Q: The target's chain begins with a methionine, a flexible, greasy side chain beside a free amino end. How might an antibody fit around it? The target is the DUF4325 domain-containing protein of Budvicia aquatica.

Target sequence: MINILLKNFSNTPFGRWSSDGPDNGERFRKEILLPAFKNSDEDILLDLRGISIGIGSSFLEESIGGLIRKEYIAKDEVKKRLVVEADLSFYKNLVDNLINKATPQN

Starting antibody Fv: VH: EVQLVQSGPEVKKPGASIKVSCRASGYTFTNYIITWVRQAPGQGLEWMGWILVKNGNTNSAQKFQGRVTMTTDTSTSTAYMEVRSLRSDDTAVYYCARQPQFFTTSNNEIYWGQGTLVTVSS VL: DIVMTQSPLSLPVTLGQPASISCRSSRGHDNPKLDRLLNWFQQRPGQSPRRLIHNLDKRDSGVPDRFSGSGSRTDFTLKISRVEAEDVGVYYCMQEVHFPPTFGQGTKVEIK

Backbone model:
Amino acid sequence: MINILLKNFSNTPFGRWSSDGPDNGERFRKEILLPAFKNSDEDILLDLRGISIGIGSSFLEESIGGLIRKEYIAKDEVKKRLVVEADLSFYKNLVDNLINKATPQN
Amino acid sequence: EVQLVQSGPEVKKPGASIKVSCRASGYTFTNYIITWVRQAPGQGLEWMGWILVKNGNTNSAQKFQGRVTMTTDTSTSTAYMEVRSLRSDDTAVYYCARQPQFFTTSNNEIYWGQGTLVTVSS
Amino acid sequence: DIVMTQSPLSLPVTLGQPASISCRSSRGHDNPKLDRLLNWFQQRPGQSPRRLIHNLDKRDSGVPDRFSGSGSRTDFTLKISRVEAEDVGVYYCMQEVHFPPTFGQGTKVEIK
Repeated sequence: MINILLKNFSNTPFGRWSSDGPDNGERFRKEILLPAFKNSDEDILLDLRGISIGIGSSFLEESIGGLIRKEYIAKDEVKKRLVVEADLSFYKNLVDNLINKATPQN
Repeated sequence: EVQLVQSGPEVKKPGASIKVSCRASGYTFTNYIITWVRQAPGQGLEWMGWILVKNGNTNSAQKFQGRVTMTTDTSTSTAYMEVRSLRSDDTAVYYCARQPQFFTTSNNEIYWGQGTLVTVSS
Repeated sequence: DIVMTQSPLSLPVTLGQPASISCRSSRGHDNPKLDRLLNWFQQRPGQSPRRLIHNLDKRDSGVPDRFSGSGSRTDFTLKISRVEAEDVGVYYCMQEVHFPPTFGQGTKVEIK
């Protein structure tokens, strides 16, 4: 299992794209999440704990939802391999919902 | 060759501070995490915390929050760990270790410094 | 913090015989996949620690195949199939399921 701690990427993850700031969801997806999915068949722990300012739904949707929408990782693969840990069940439920709603872009 | 070379042993009095250095070579310093672990004489290993060199973010065990500061100097490829307000129970060998941000089949190695004995005595 | 309890704390063994070290976590798990976030470390006398096993049962580079890890939920085991003289030292389990990572108290393996 690959362990990814979001706090190691940023104490202030925010927004979708570089226009929103440097620690955005697109960068986290491309630099961290996508390589983890592509370079191994291992399950992936995404640990969201320790972000005191909270984590926006736009960041999570662009990073995790974007694996399905823009990187074309199969939804069932993301559901099978991605394990989320968080201080609040709200974030686990949010991620489940984002994955369920994501569809590949043409 | 990956190497982590730590500063030499030190003797300190209670209430002093210690700053242990860990000089890295043989790899791209900014691409990795530096982890700090200590070991009191005759005791087990204790995880202290880590620093992501790329952005300076740190995570430490709650026990050390407020007393321990981890930093890096990328110009010298050196990590530092400072313990303030030393007590006799801070007597330990302090280790630095280099590890990837996450482990994979192709990137799964940990390299250790030689350890730094810090003795706190009155 | 998660407490990792090792048994035994001292393990005298005869050369060529098997050895087994147990490690128990103070907290259960919500997801069986998290069982894989357990590691084993070796510290030979006078040396820095060395990781032997990562991700429950994966040997690190250069670790002999006489070392194996297993377990689930709260109960984990390191086995040495045939102890050699170089295996003398202290062995630690470490969990990464919950921050901070925590070590067991160690098991000292020594030759009778």

A: Every structure and effect here is a computed prediction, unconfirmed by experiment. Numbering runs sequentially along each chain. Antibody residues are marked heavy or light, and all others are the target's.

Q: The starting design has no reliable placement, so its contacts are unknown. Does swapping F to L at position 102, in heavy CDR3, weaken binding?

A: Yes, predicted binding is weaker. The pose remains uncertain, so contacts offer no explanation.

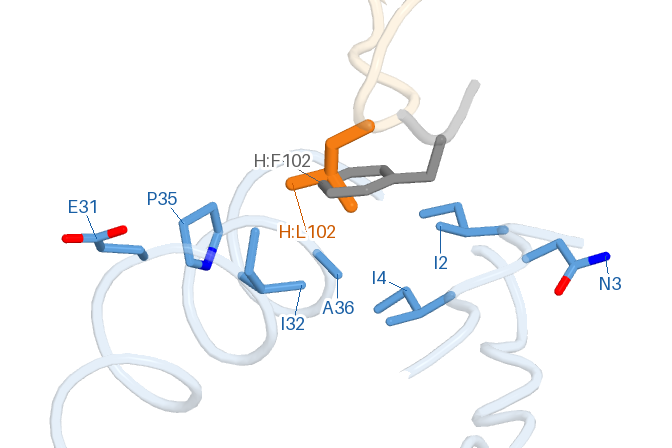
Heavy F to L at position 102 near I2, I4 and I32, with the old side chain gray, the new orange and target residues blue. Here and below, any dashes link polar atoms that lie close in one sampled model; the text counts only contacts that most of the models share.

Q: Does L to I at position 34, in light CDR1, enhance affinity over the start?

A: No, predicted affinity is diminished. Branching moves closer to the backbone, but neither version docks convincingly enough to show why that matters.

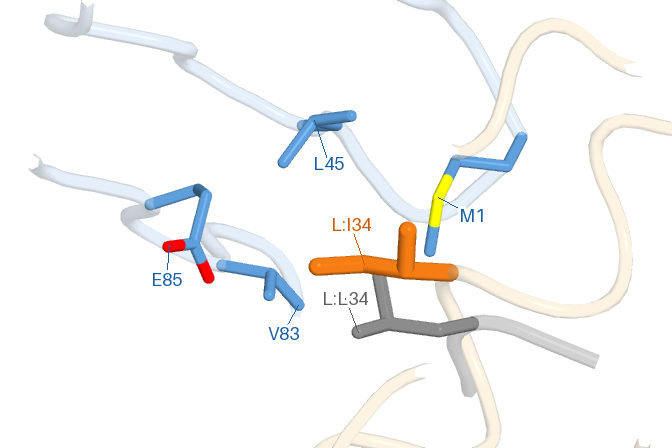
Light L to I at position 34, with M1, L45, V83 and E85.

Q: Does L to F at light position 34, with N to T at position 55 in light CDR2, make the antibody stickier?

A: No, less sticky in the prediction. There is still no dependable pose, and neither swap can be blamed alone.

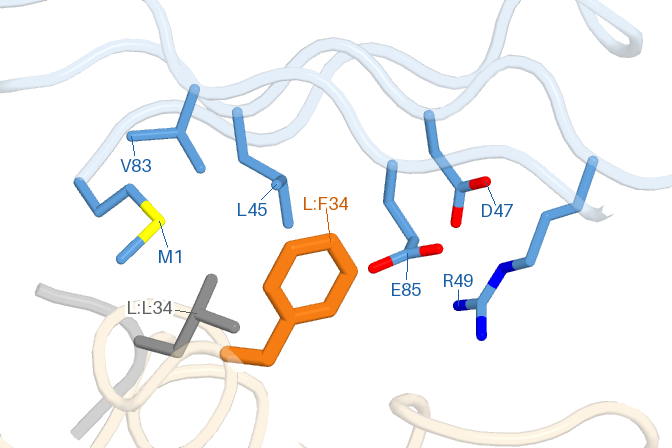
Light L to F at position 34, with M1, L45, V83 and E85.

Q: Is T to P at position 105, in heavy CDR3, predicted to strengthen or weaken binding?

A: To strengthen it greatly, making this the current lead. A definite pose emerges, with heavy P105 just grazing S40 and E42. Proline restricts the backbone, so it may help by setting the loop's shape.

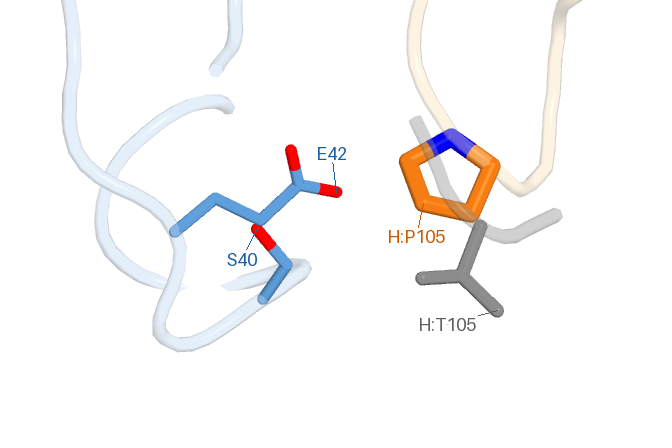
Heavy T to P at position 105, with S40 and E42.

Q: Heavy F102 now rests against I2, I4, I32 and A36, and light L37, in CDR1, against N3. What happens with F to Y at heavy position 102 plus L to F at light position 37?

A: Binding probably deteriorates sharply, and the pose becomes uncertain. A hydroxyl may suit that greasy patch poorly, or the new light-chain ring may crowd N3.

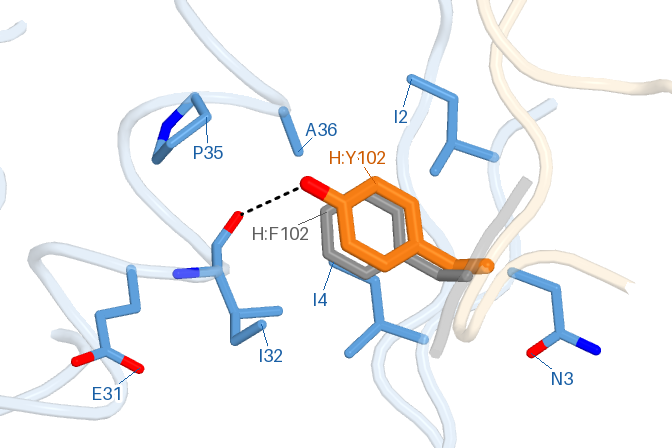
Heavy F to Y at position 102, with I2, I4, I32 and A36.

Q: In light CDR3, V97 hydrogen-bonds to R49 through its backbone, while F99 has no lasting contact. True or false: V to L at position 97 with F to L at position 99 weakens binding.

A: False, predicted binding is far stronger, and both swaps join the current lead. Light L97 keeps the backbone bond and light L99 packs against L5. Heavy W50 gains a hydrogen bond to N8 and light L34 reaches M1, though heavy N59 loses its bond to K7. Light D30 also leaves the like-charged E85. The pair may seat the loop better.

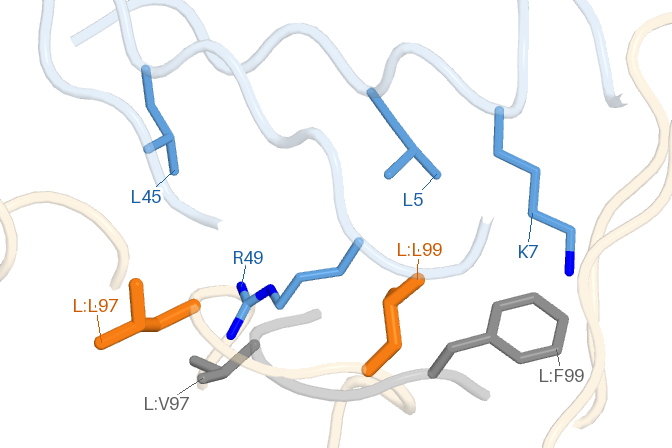
Light V to L at position 97 and F to L at position 99, with L5, K7, L45 and R49.

Q: Heavy N59, in CDR2, only brushes L5 and K7. Does N to R at position 59 weaken binding?

A: Yes, greatly in the prediction, and no reliable pose remains. A long, positive side chain may fit badly beside K7.

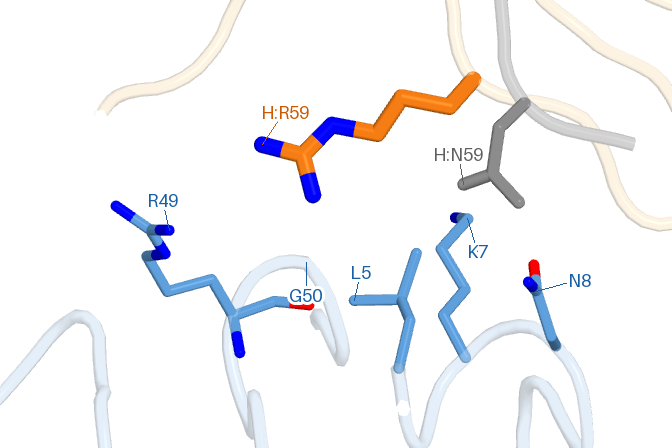
Heavy N to R at position 59, with L5, K7 and N8.

Q: Light L37 lies against M1 and N3, while light N55 packs against M1 and hydrogen-bonds to its backbone. Does L to H at position 37 with N to Q at position 55 enhance affinity?

A: No, predicted affinity is much diminished, and the placement becomes unclear. Added polarity or added length could each disturb the fit around M1.

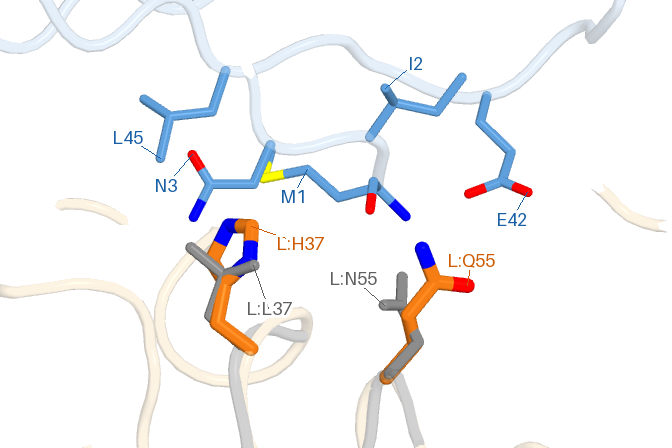
Light L to H at position 37 and N to Q at position 55, laid onto the earlier pose near M1 and N3.

Q: Heavy N55, in CDR2, hydrogen-bonds to the backbone of N8 and F9. Does N to G at position 55 make the antibody stickier?

A: No, it is modelled as less sticky. Glycine holds no steady contact, presumably because the bonding amide is gone.

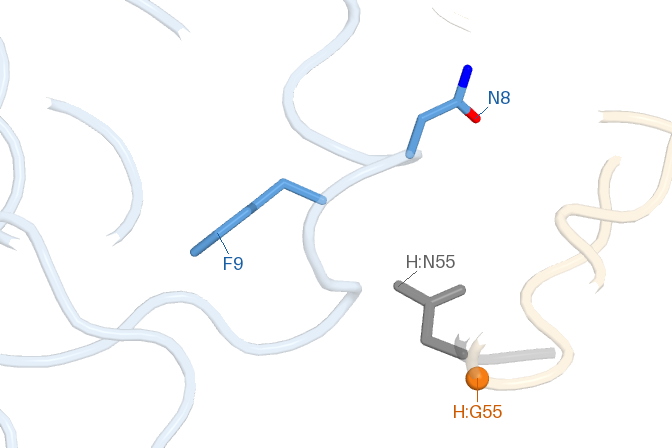
Heavy N to G at position 55, with N8 and F9.

Q: Back at heavy N59, barely in reach of L5 and K7, is N to E at position 59 predicted to strengthen or weaken binding?

A: To weaken it greatly. Glutamate forms a salt bridge with K7, but heavy W50 loses its bond to N8. Since both charges fare badly, this spot seems to prefer something short and neutral.

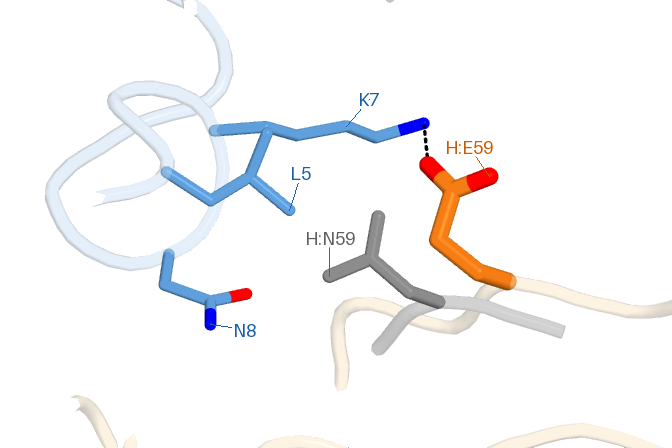
Heavy N to E at position 59, with L5, K7 and N8.

Q: Heavy F103, in CDR3, just skims I2. What happens with F to K at position 103?

A: Binding probably deteriorates severely. The lysine's backbone bonds to that of N3, but heavy F102 leaves I2 and heavy N55 loses the N8 backbone. The ring may support the surrounding interface.

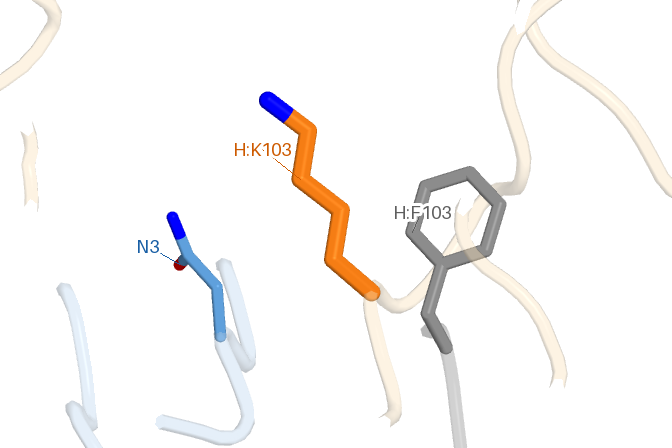
Heavy F to K at position 103, with N3.

Q: Heavy N57, in CDR2, hydrogen-bonds to the backbone of K7. True or false: N to Q at position 57 weakens binding.

A: True, predicted binding is weaker. Glutamine bonds instead to S10, T12 and the N11 backbone, while heavy N55 loses N8 and light K33 loses D43 and K80. The extra length seems to shift the whole antibody.

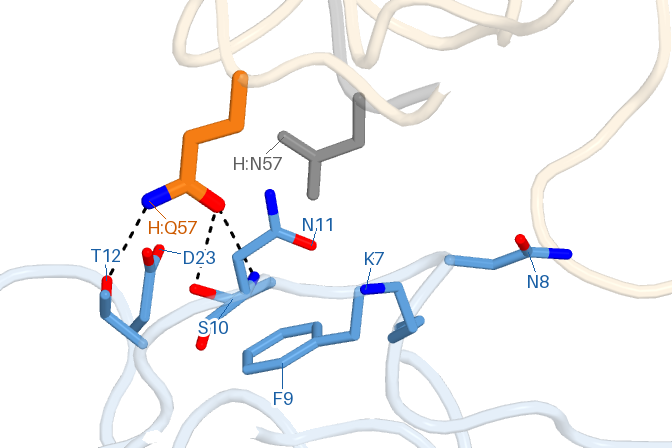
Heavy N to Q at position 57, with K7, S10, N11 and T12.

Q: Heavy F103 has only that faint contact with I2. Does F to L at position 103 weaken binding?

A: Yes, it is predicted to be far weaker. Leucine grazes I2 and N3, but heavy W50 loses N8 and light L99 loses L5. Greasiness alone appears unable to replace the ring.

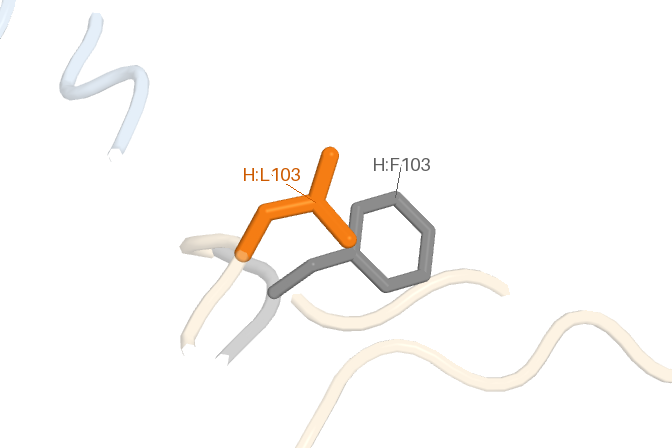
Heavy F to L at position 103, with no target residue near enough to draw.

Q: Does N to Y at heavy position 57, where asparagine holds the K7 backbone, enhance affinity?

A: No, computed affinity falls steeply. Tyrosine leans on S10, while heavy W50 and heavy N55 lose their bonds to N8. Its bulk probably displaces the loop.

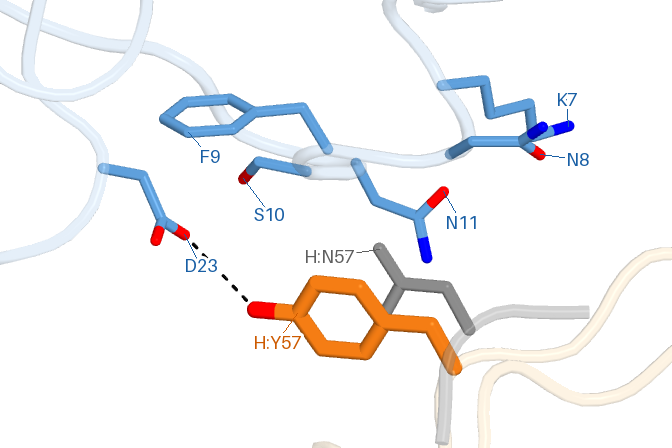
Heavy N to Y at position 57, with K7, N8 and S10.

Q: Light L99 packs against L5. Does L to W at position 99 make the antibody stickier?

A: No, far less sticky in the prediction. Tryptophan scarcely reaches L5. Like the original phenylalanine, it may be the wrong shape to nestle there.

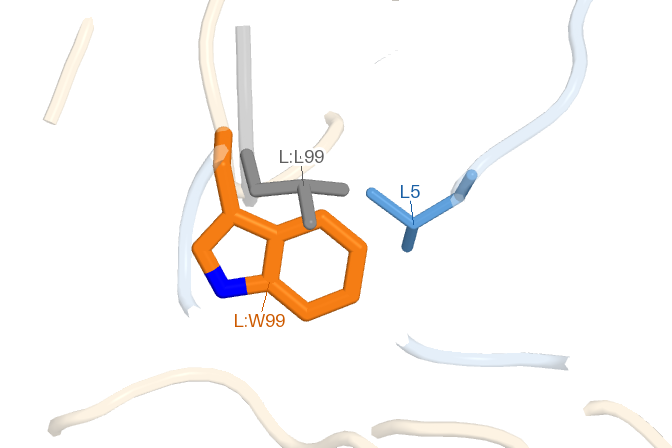
Light L to W at position 99, with L5.

Q: Is N to R at heavy position 57, again replacing the K7 backbone's partner, predicted to strengthen or weaken binding?

A: To weaken it. Arginine packs against N8 and F9 and forms a salt bridge with D23, but heavy F102 slips off I4 and I32. Each longer residue here seems to buy new contacts at the expense of the overall fit.

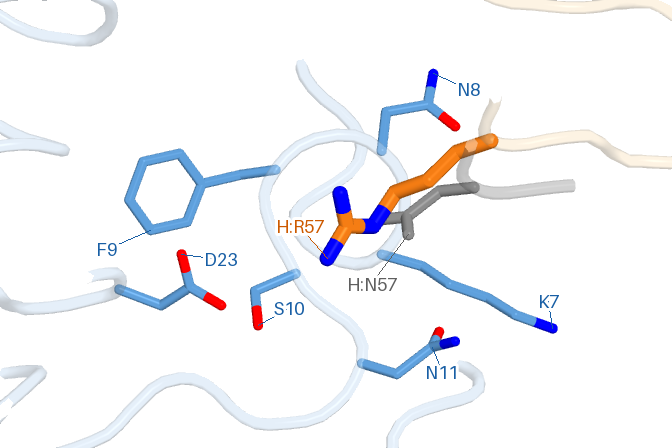
Heavy N to R at position 57, with N8, F9 and D23.

Q: Light L97 bonds to R49 through its backbone. What happens with L to G at position 97?

A: Binding probably deteriorates badly. That bond survives, but light L34 loses M1. Glycine may loosen the loop and remove support for its neighbors.

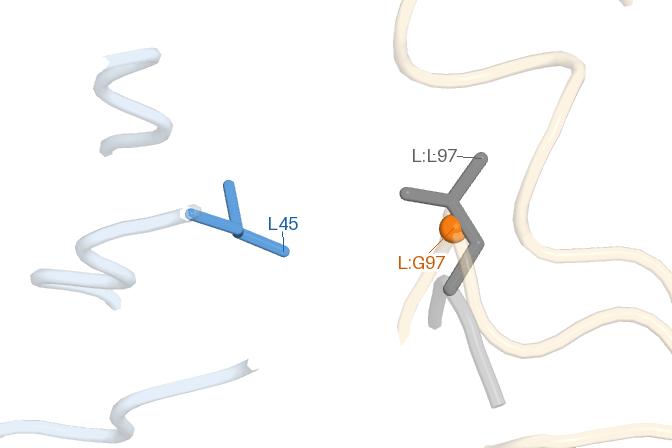
Light L to G at position 97, with L45.

Q: Light P101, in CDR3, has no consistent target contact. True or false: P to R at position 101 weakens binding.

A: False, predicted binding is far stronger, and this becomes the current lead. Arginine only brushes N3 and L5, but heavy N59 regains its bond to K7 and heavy P105 packs against E42. The benefit may be indirect, through a resettled loop.

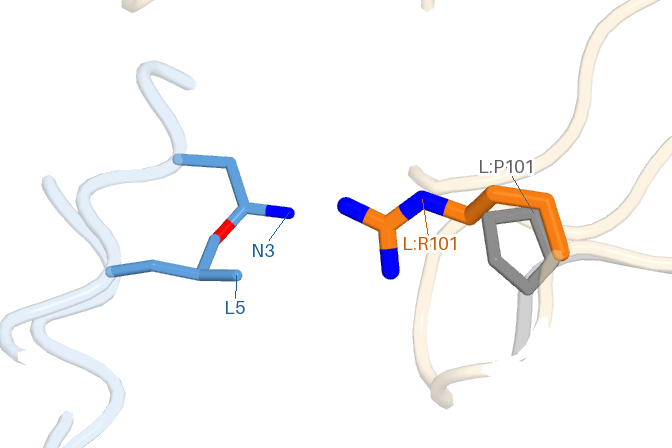
Light P to R at position 101, with N3 and L5.

Q: Which design comes out best?

A: That one, with a confident interface and far better predicted binding than the start. It carries heavy P105 and light L97, L99 and R101.

Final sequences: VH: EVQLVQSGPEVKKPGASIKVSCRASGYTFTNYIITWVRQAPGQGLEWMGWILVKNGNTNSAQKFQGRVTMTTDTSTSTAYMEVRSLRSDDTAVYYCARQPQFFTPSNNEIYWGQGTLVTVSS VL: DIVMTQSPLSLPVTLGQPASISCRSSRGHDNPKLDRLLNWFQQRPGQSPRRLIHNLDKRDSGVPDRFSGSGSRTDFTLKISRVEAEDVGVYYCMQELHLPRTFGQGTKVEIK

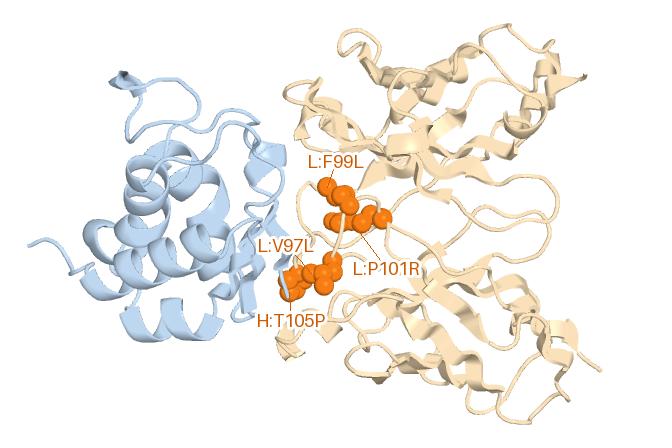
The whole final complex, with the target pale blue, the antibody pale orange and the changed side chains as orange spheres.

Q: What does this target want from a binder?

A: The predictions favor hydrophobic packing along its opening residues: light L34 and L37 on M1, heavy F102 on I2, I4 and I32, and light L99 and heavy W50 on L5. They favor short, neutral amides at the edges, with light N55 at M1 and heavy N55 and N59 at K7 and N8. Heavy 57 also does best as asparagine, though its bond is not evident in the final pose. Light K33 and K58 add salt bridges to D43 and E42.

Heavy P105 and F103 and light L97 and R101 seem to matter through loop shape. The predictions disfavor charge at heavy 59, longer side chains at heavy 57, large rings at light 99, and glycine at heavy 55 or light 97. A new salt bridge is no bargain when established packing or hydrogen bonds are lost with it.